Mutations in a minibinder against a Bacillus SMI1/KNR4 family protein

Target, an SMI1/KNR4 family protein from Bacillus: MLVEDMILNYFRKYQDEDSVIYGTLTDEEVSYIERELNVKLPDSYKWYIKQFGTGGILGIWIEGGSPGEIEESTVIETTRTFQEQGLPDGYVVIVNHGPYLMVLDTNQMKDGECPVLNWSPYEDNTIYAKDHFFEYLLCEIIEGIDSFAE

Starting binder, 92 residues: SPRRRREIAIQRARFQALYKKPKYIRAYRRGIELSPEEVRSDLLHLLREAESVLPGEAAGEAAGFFERLDFGSEEDALRFIDFLIEAYRAAV

Backbone model:
Amino acid sequence: MLVEDMILNYFRKYQDEDSVIYGTLTDEEVSYIERELNVKLPDSYKWYIKQFGTGGILGIWIEGGSPGEIEESTVIETTRTFQEQGLPDGYVVIVNHGPYLMVLDTNQMKDGECPVLNWSPYEDNTIYAKDHFFEYLLCEIIEGIDSFAE
Amino acid sequence: SPRRRREIAIQRARFQALYKKPKYIRAYRRGIELSPEEVRSDLLHLLREAESVLPGEAAGEAAGFFERLDFGSEEDALRFIDFLIEAYRAAV
């Protein structure tokens, strides 16, 4: 069973009035994001933003693309903001939790995937979170189901 | 556009609050005691984000609510988080 199918099933089941999902991106829009950030993005994250743009379910907000307004994409704006605060080249900000960020470290690409890290502009302590964006996303979805659906 | 950027900032702030809420739900359900210092830190970060994106009156109400919180009370924490979520919904 494909992880993409699992994610689509979770979105269909748990999308509600609190969910914000910007919409699908074209391949050209995804390529625009890669060029603006000067990175190659992992296949899993590209699939996600192609399906949903920006946002998610169950309290999840993944920075991504803004369909039809791709130059104002949330992942571009957020990554550039934190580059001004010391975010290393090749890190892409996908979640802003406030005190810390979840980032893709595209400097560690392996077989079309890269790790998700916990990074903070306020602390000199970067922590590995997951080796793969889909692993990260599924863990967040499962935690959200456990907490919100009951 | 400035309007679009404001809407995005409000939505991001709303999801920060939604993301934090499960910690307090689980603590309540499982009888897990959280330190008042940890609770204050969590809620202060949420307040600072609220102050940056909400209109002045709503931001002032959030600050007032924060000042009256019992940081040993999970119920107070959840009430504050829910207040912020509703304030963000009203602001978009």

The binder laid its first helix across a site where target Val20, Tyr22, Trp61 and a loop around Gly59 offered a largely nonpolar surface. Acidic target residues bordered it, including Asp18, Glu69, Glu72, Glu143 and Asp146. All structures and binding effects reported here were computed, and none was measured. Each round mutated the best design so far, called the template.

Round 1 made Q11I in the first helix, where binder Gln11 rested against target Trp61. Grafting it onto the template was predicted to loosen its grip greatly, and it was dropped. The variant could not be placed reliably on the target. A nonpolar, β-branched side chain may have fitted poorly here, but there were no dependable contacts to show why.

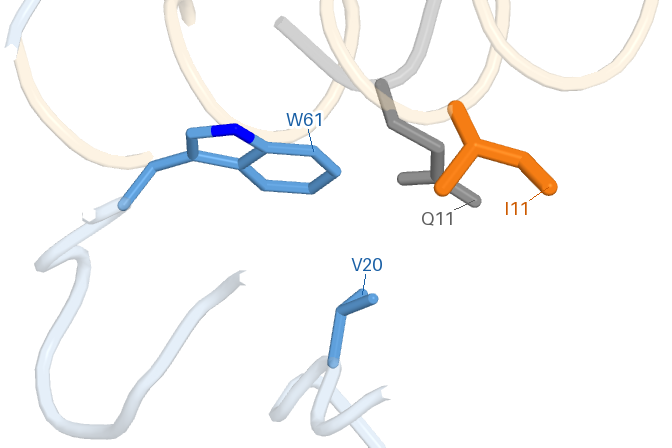
Q11I, with the old side chain in gray, the new one in orange, and target Val20 and Trp61 in blue. Only one of the repeated predictions is pictured each time, with dashes for its possible hydrogen bonds; some don't hold up in repeat predictions, and the text doesn't count them.

Round 2 paired Q11N with H45S, changing the glutamine beside target Trp61 and a second-helix histidine that lay against target Pro99. The variant was expected to bind about as well as the template, which stayed unchanged. Binder Asn11 touched target Val20 as well as Trp61, while Ser45 made no lasting contact. The mutations could each have been neutral or could have offset one another.

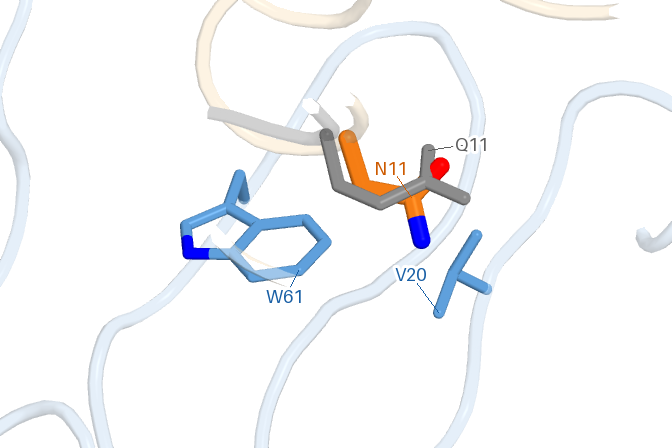
Q11N beside target Val20 and Trp61.

Round 3 combined S1R and R89M. The backbone of the binder's N-terminal Ser1 had hydrogen-bonded to target Glu72, and Arg89, in its fourth helix, had formed a salt bridge with target Asp18. Predicted binding worsened sharply, and neither mutation was kept. Both new residues only grazed those partners. Losing the charge pair was a plausible cause, although this round did not separate the mutations.

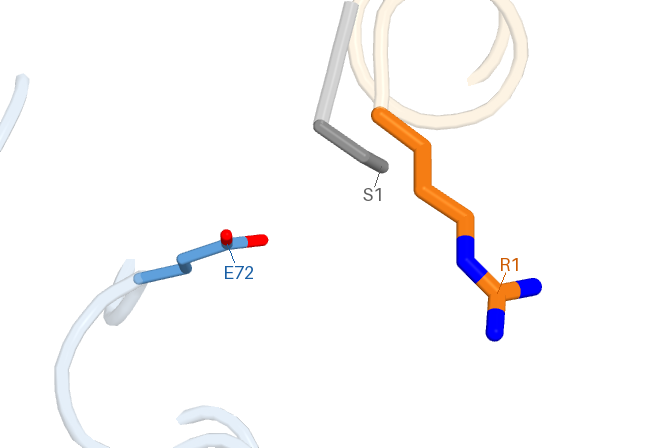
S1R beside target Glu72.

Round 4 made R29F late in the first helix, where the arginine hydrogen-bonded to the backbone of target Asp146 and Ser147 and touched Glu150. The mutation loosened the template's modelled grip and was discarded. Binder Phe29 found no stable partner, probably because an aromatic ring could not replace a hydrogen-bond donor at this acidic edge.

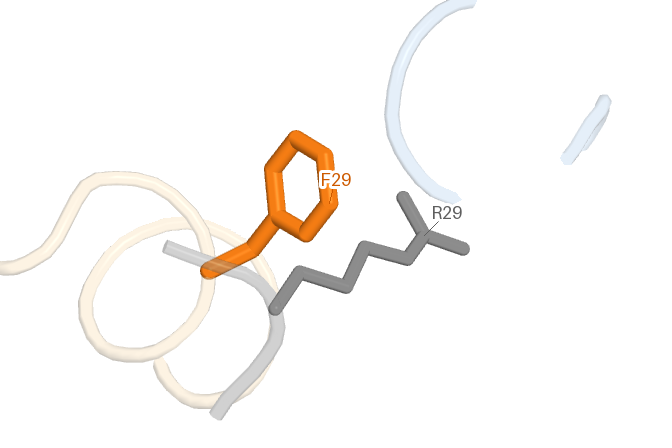
R29F, with the old binder laid onto the new pose and no target residue near enough to draw.

Round 5 made R14K in the first helix, where binder Arg14 formed a salt bridge with target Asp18 and hydrogen-bonded to its backbone. The variant was predicted to bind far more avidly and became the template. Lys14 kept both interactions and also packed against Asp18, while binder Gln11 reached target Val20 and binder Phe15 reached target Asp18 and Gly56. The slimmer cation may have let the helix settle closer.

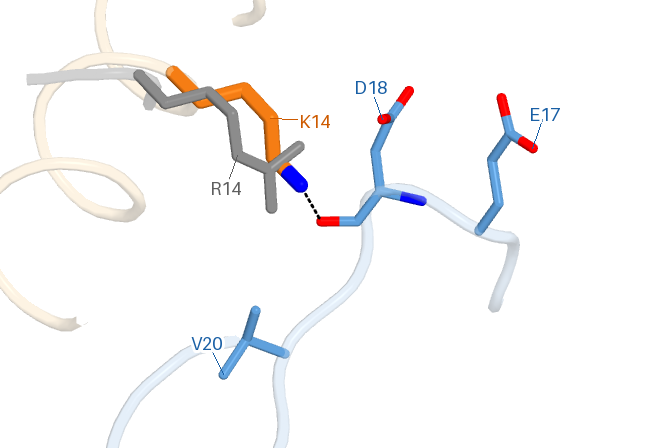
R14K with target Glu17, Asp18 and Val20.

Round 6 tested Y19Q. Binder Tyr19, in the first helix, lay against target Gly59, His97 and Glu140 and hydrogen-bonded to the glutamate. Computed binding worsened greatly, so tyrosine stayed. Gln19 retained only the His97 contact, and binder Phe15 lost its recent gains. Glutamine apparently lacked the reach and broad face needed to span this patch.

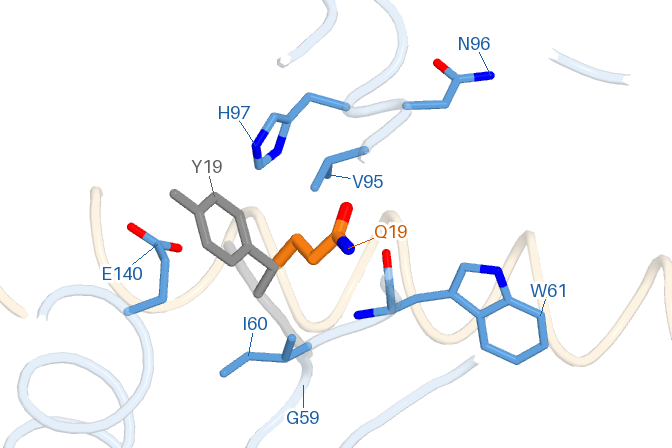
Y19Q among target residues including Gly59, His97 and Glu140.

Round 7 combined R4Q and Q11E. Binder Arg4, early in the first helix, formed a salt bridge with target Glu69, and binder Gln11 touched target Val20 and Trp61. Grafting the pair onto the template greatly loosened its predicted grip, and both were dropped. No reliable bound arrangement emerged. Removing a positive charge and adding a negative one could each have been costly against so acidic a target.

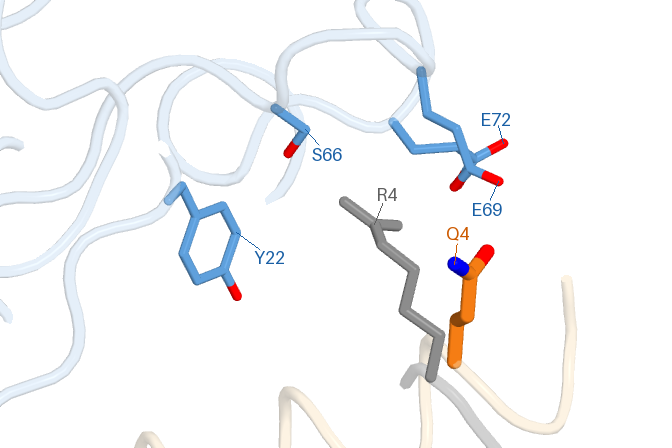
R4Q with target Tyr22, Ser66, Glu69 and Glu72.

Round 8 made F15W and R29Y. Binder Phe15, midway along the first helix, nestled between the target's Asp18 to Val20 stretch and its Gly56, Gly59, Ile60 and Trp61. Binder Arg29 bonded to the backbone of target Ser147 and Glu150. The variant was expected to bind far less avidly and was set aside. Trp15 touched only target Gly59 and Trp61, and Tyr29 held no lasting contact. The indole may have been too bulky, but an aromatic residue at position 29 had already fared poorly alone.

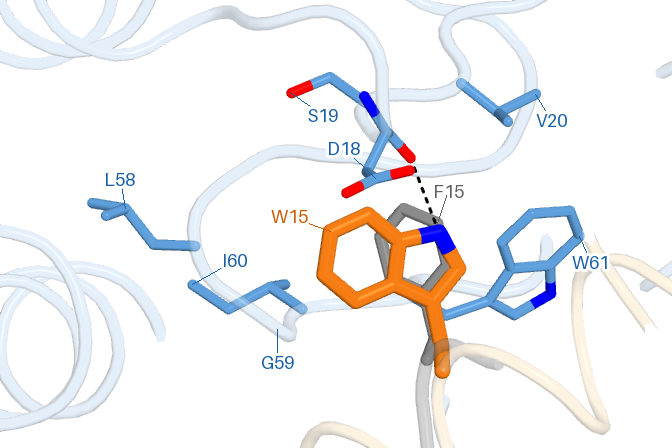
F15W with target Asp18 to Val20 and Leu58 to Trp61.

Round 9 tested R89M alone, replacing an arginine that now paired with target Glu17 and Asp18. Predicted binding worsened markedly, and the template stood. Met89 did not engage the target, and binder Lys14 also lost its salt bridge to Asp18. Arg89 thus seemed to help secure this acidic loop, and its loss may have been enough to explain round 3.

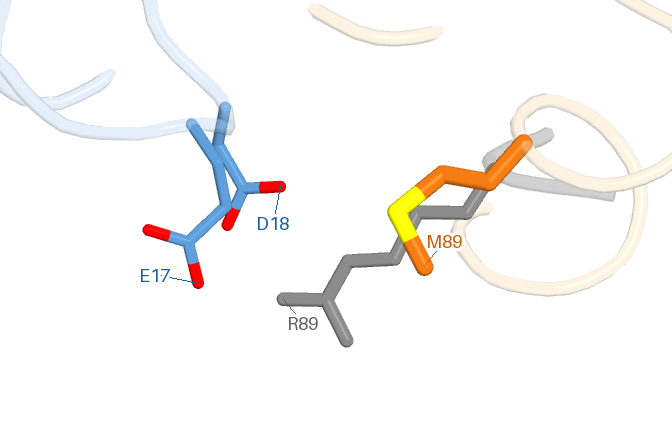
R89M beside target Glu17 and Asp18.

Round 10 paired I8L with F15L. Binder Ile8, in the first helix, touched target Tyr22 and Thr74, while binder Phe15 sat between the target loops bearing Val20 and Trp61. Together the mutations greatly loosened the modelled grip, and neither was retained. Leu8 kept only target Tyr22, and Leu15 only target Val20, Gly59 and Trp61. Both positions stayed hydrophobic, which suggested that shape mattered at one or both.

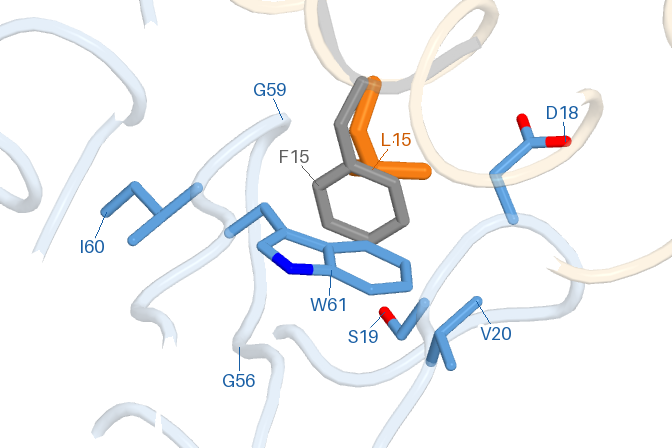
F15L among target residues including Val20, Gly59 and Trp61.

Round 11 made K14A, replacing the lysine that engaged both the side chain and backbone of target Asp18. The variant was predicted to bind far less avidly, so lysine remained. Its position on the target was uncertain. Alanine presumably failed because it lacked the charge and reach that lysine and arginine shared.

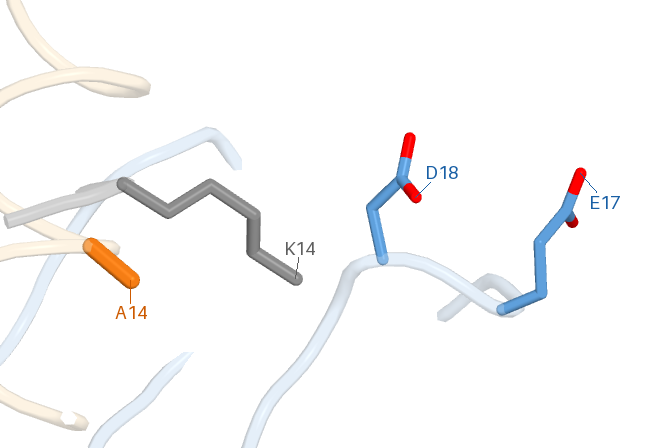
K14A beside target Glu17 and Asp18.

Round 12 combined F15L with L18V, changing the ring between the two target loops and a leucine one turn along that touched target Asp18. Computed binding worsened steeply, and the pair was rejected. No dependable complex was obtained. Shrinking neighbouring side chains may have left too little packing surface, though the share of each was unknown.

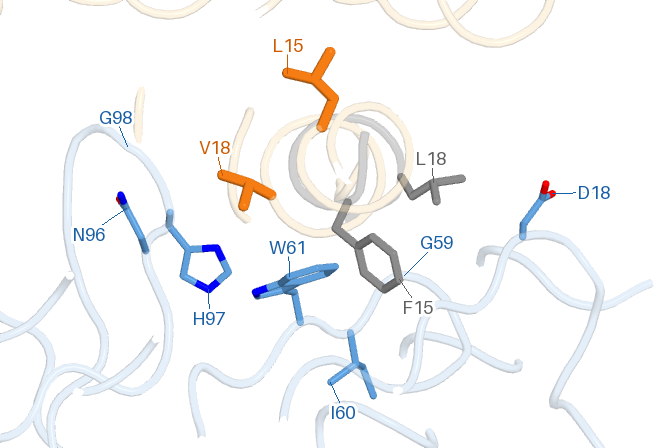
F15L and L18V with target residues including Asp18, Gly59, Trp61 and His97.

Round 13 tested R26F in the first helix, where binder Arg26 hydrogen-bonded to target Ser147. Grafting it onto the template was predicted to weaken its grip severely, and it was not kept. Phe26 made no persistent contact, and binder Lys14 and Leu18 no longer packed against target Asp18. A nonpolar ring probably suited the polar, acidic surface around Ser147 poorly.

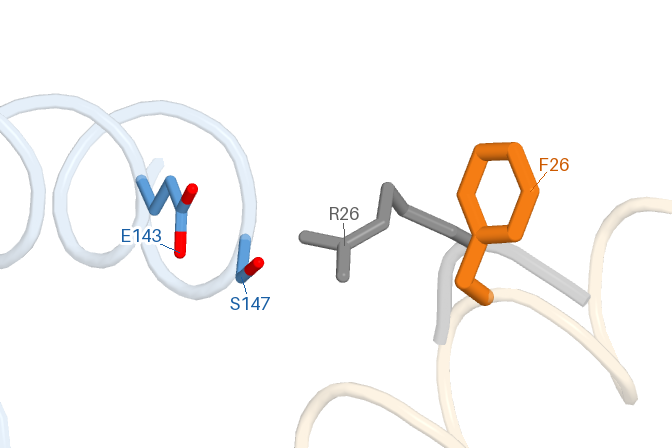
R26F beside target Glu143 and Ser147.

Round 14 combined R4Q and Q11N, replacing the arginine paired with target Glu69 and the glutamine against target Val20 and Trp61. The variant was expected to bind more avidly and became the template. Asn11 preserved the packing and added a hydrogen bond to target Tyr22, whereas Gln4 only brushed target Tyr22 and Glu69. The backbone of binder Ser1 also bonded to target Glu69 and Glu72. This variant differed from that of round 7 only at position 11, so asparagine was clearly favored over glutamate. Its advantage over glutamine was less certain, since Q11N was never tested alone and had brought no gain alongside H45S.

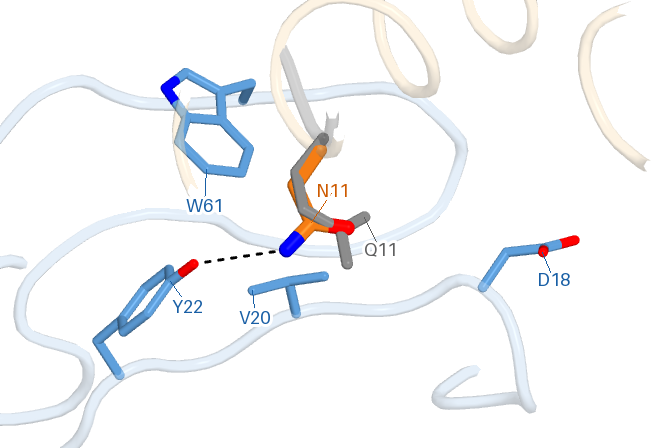
Q11N with target Asp18, Val20, Tyr22 and Trp61.

Round 15 made Q4R and P22Q. Binder Gln4 had scarcely reached the target, and binder Pro22, within the first helix, rested on target Ser147 and Phe148. Predicted binding improved, and both mutations entered the template. Arg4 regained its salt bridge to target Glu69, lay against Tyr22, and hydrogen-bonded to Ser66 and the Pro67 backbone. Binder Gln22 kept the proline's contacts, bonded to the backbone of target Leu58, and used its own backbone to bond to target Ser147. Either set of new polar contacts could have produced the gain.

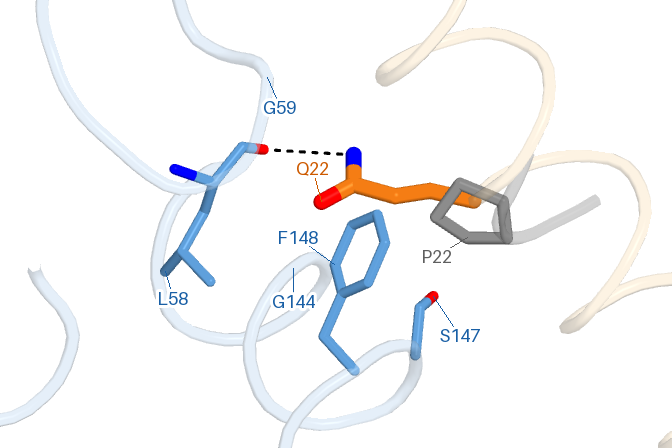
P22Q with target Leu58, Gly59, Gly144, Ser147 and Phe148.

Round 16 made R26H. Binder Arg26 by then formed a salt bridge with target Glu143 and hydrogen-bonded to that residue's backbone and to Ser147. The mutation left the modelled grip about unchanged, and the template was retained. His26 only skimmed target Asp146 and Ser147, but binder Lys21, Gln22 and Lys23 gained contacts with target Phe148, Gly144 and Glu140, respectively. These may have compensated for the loss.

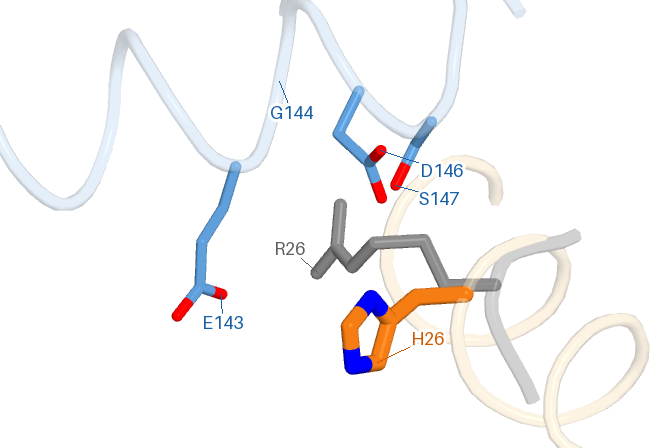
R26H with target Glu143, Gly144, Asp146 and Ser147.

The best design overall came from round 15. It carried Q11N, R14K and P22Q and was predicted to bind far better than the starting binder, with a confidently modelled interface.

Final binder: SPRRRREIAINRAKFQALYKKQKYIRAYRRGIELSPEEVRSDLLHLLREAESVLPGEAAGEAAGFFERLDFGSEEDALRFIDFLIEAYRAAV

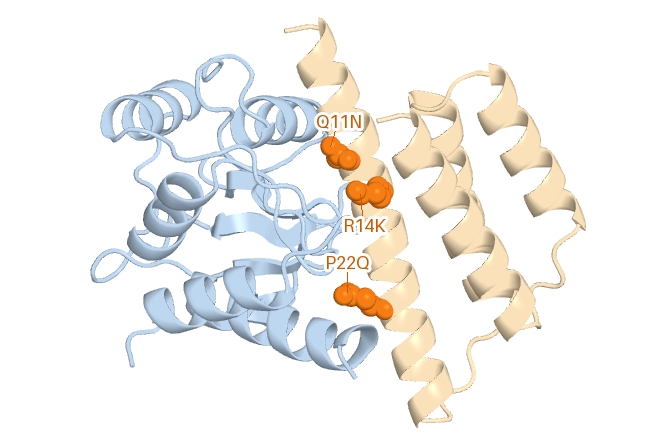
The final complex, with the target in pale blue, the binder in pale orange and the side chains that differ from the start as orange spheres.

Overall, the predictions favored a helix with a closely fitted aromatic centre and cationic edges. Binder Phe15 filled the space around target Val20, Gly59 and Trp61, flanked by binder Ile8 and Leu18, while binder Tyr19 spanned target His97 and Glu140. The target's Glu17 and Asp18 loop was best served by arginine at binder position 89 and lysine at 14, the only mutation that improved predicted binding on its own. Neutral amides at binder positions 11 and 22 combined packing with hydrogen bonds, although each arrived with a second mutation. Binder arginines 4, 26 and 29 met the acidic ends of the site, with glutamine tolerated at 4 alongside Asn11, and histidine at 26.

The predictions disfavored removing the charge at binder position 14 or 89, replacing Tyr19 with glutamine, putting isoleucine or glutamate at 11, and putting phenylalanine at 26 or 29. Every variant that enlarged or shrank Phe15 was also predicted to bind far worse, though each carried another mutation as well.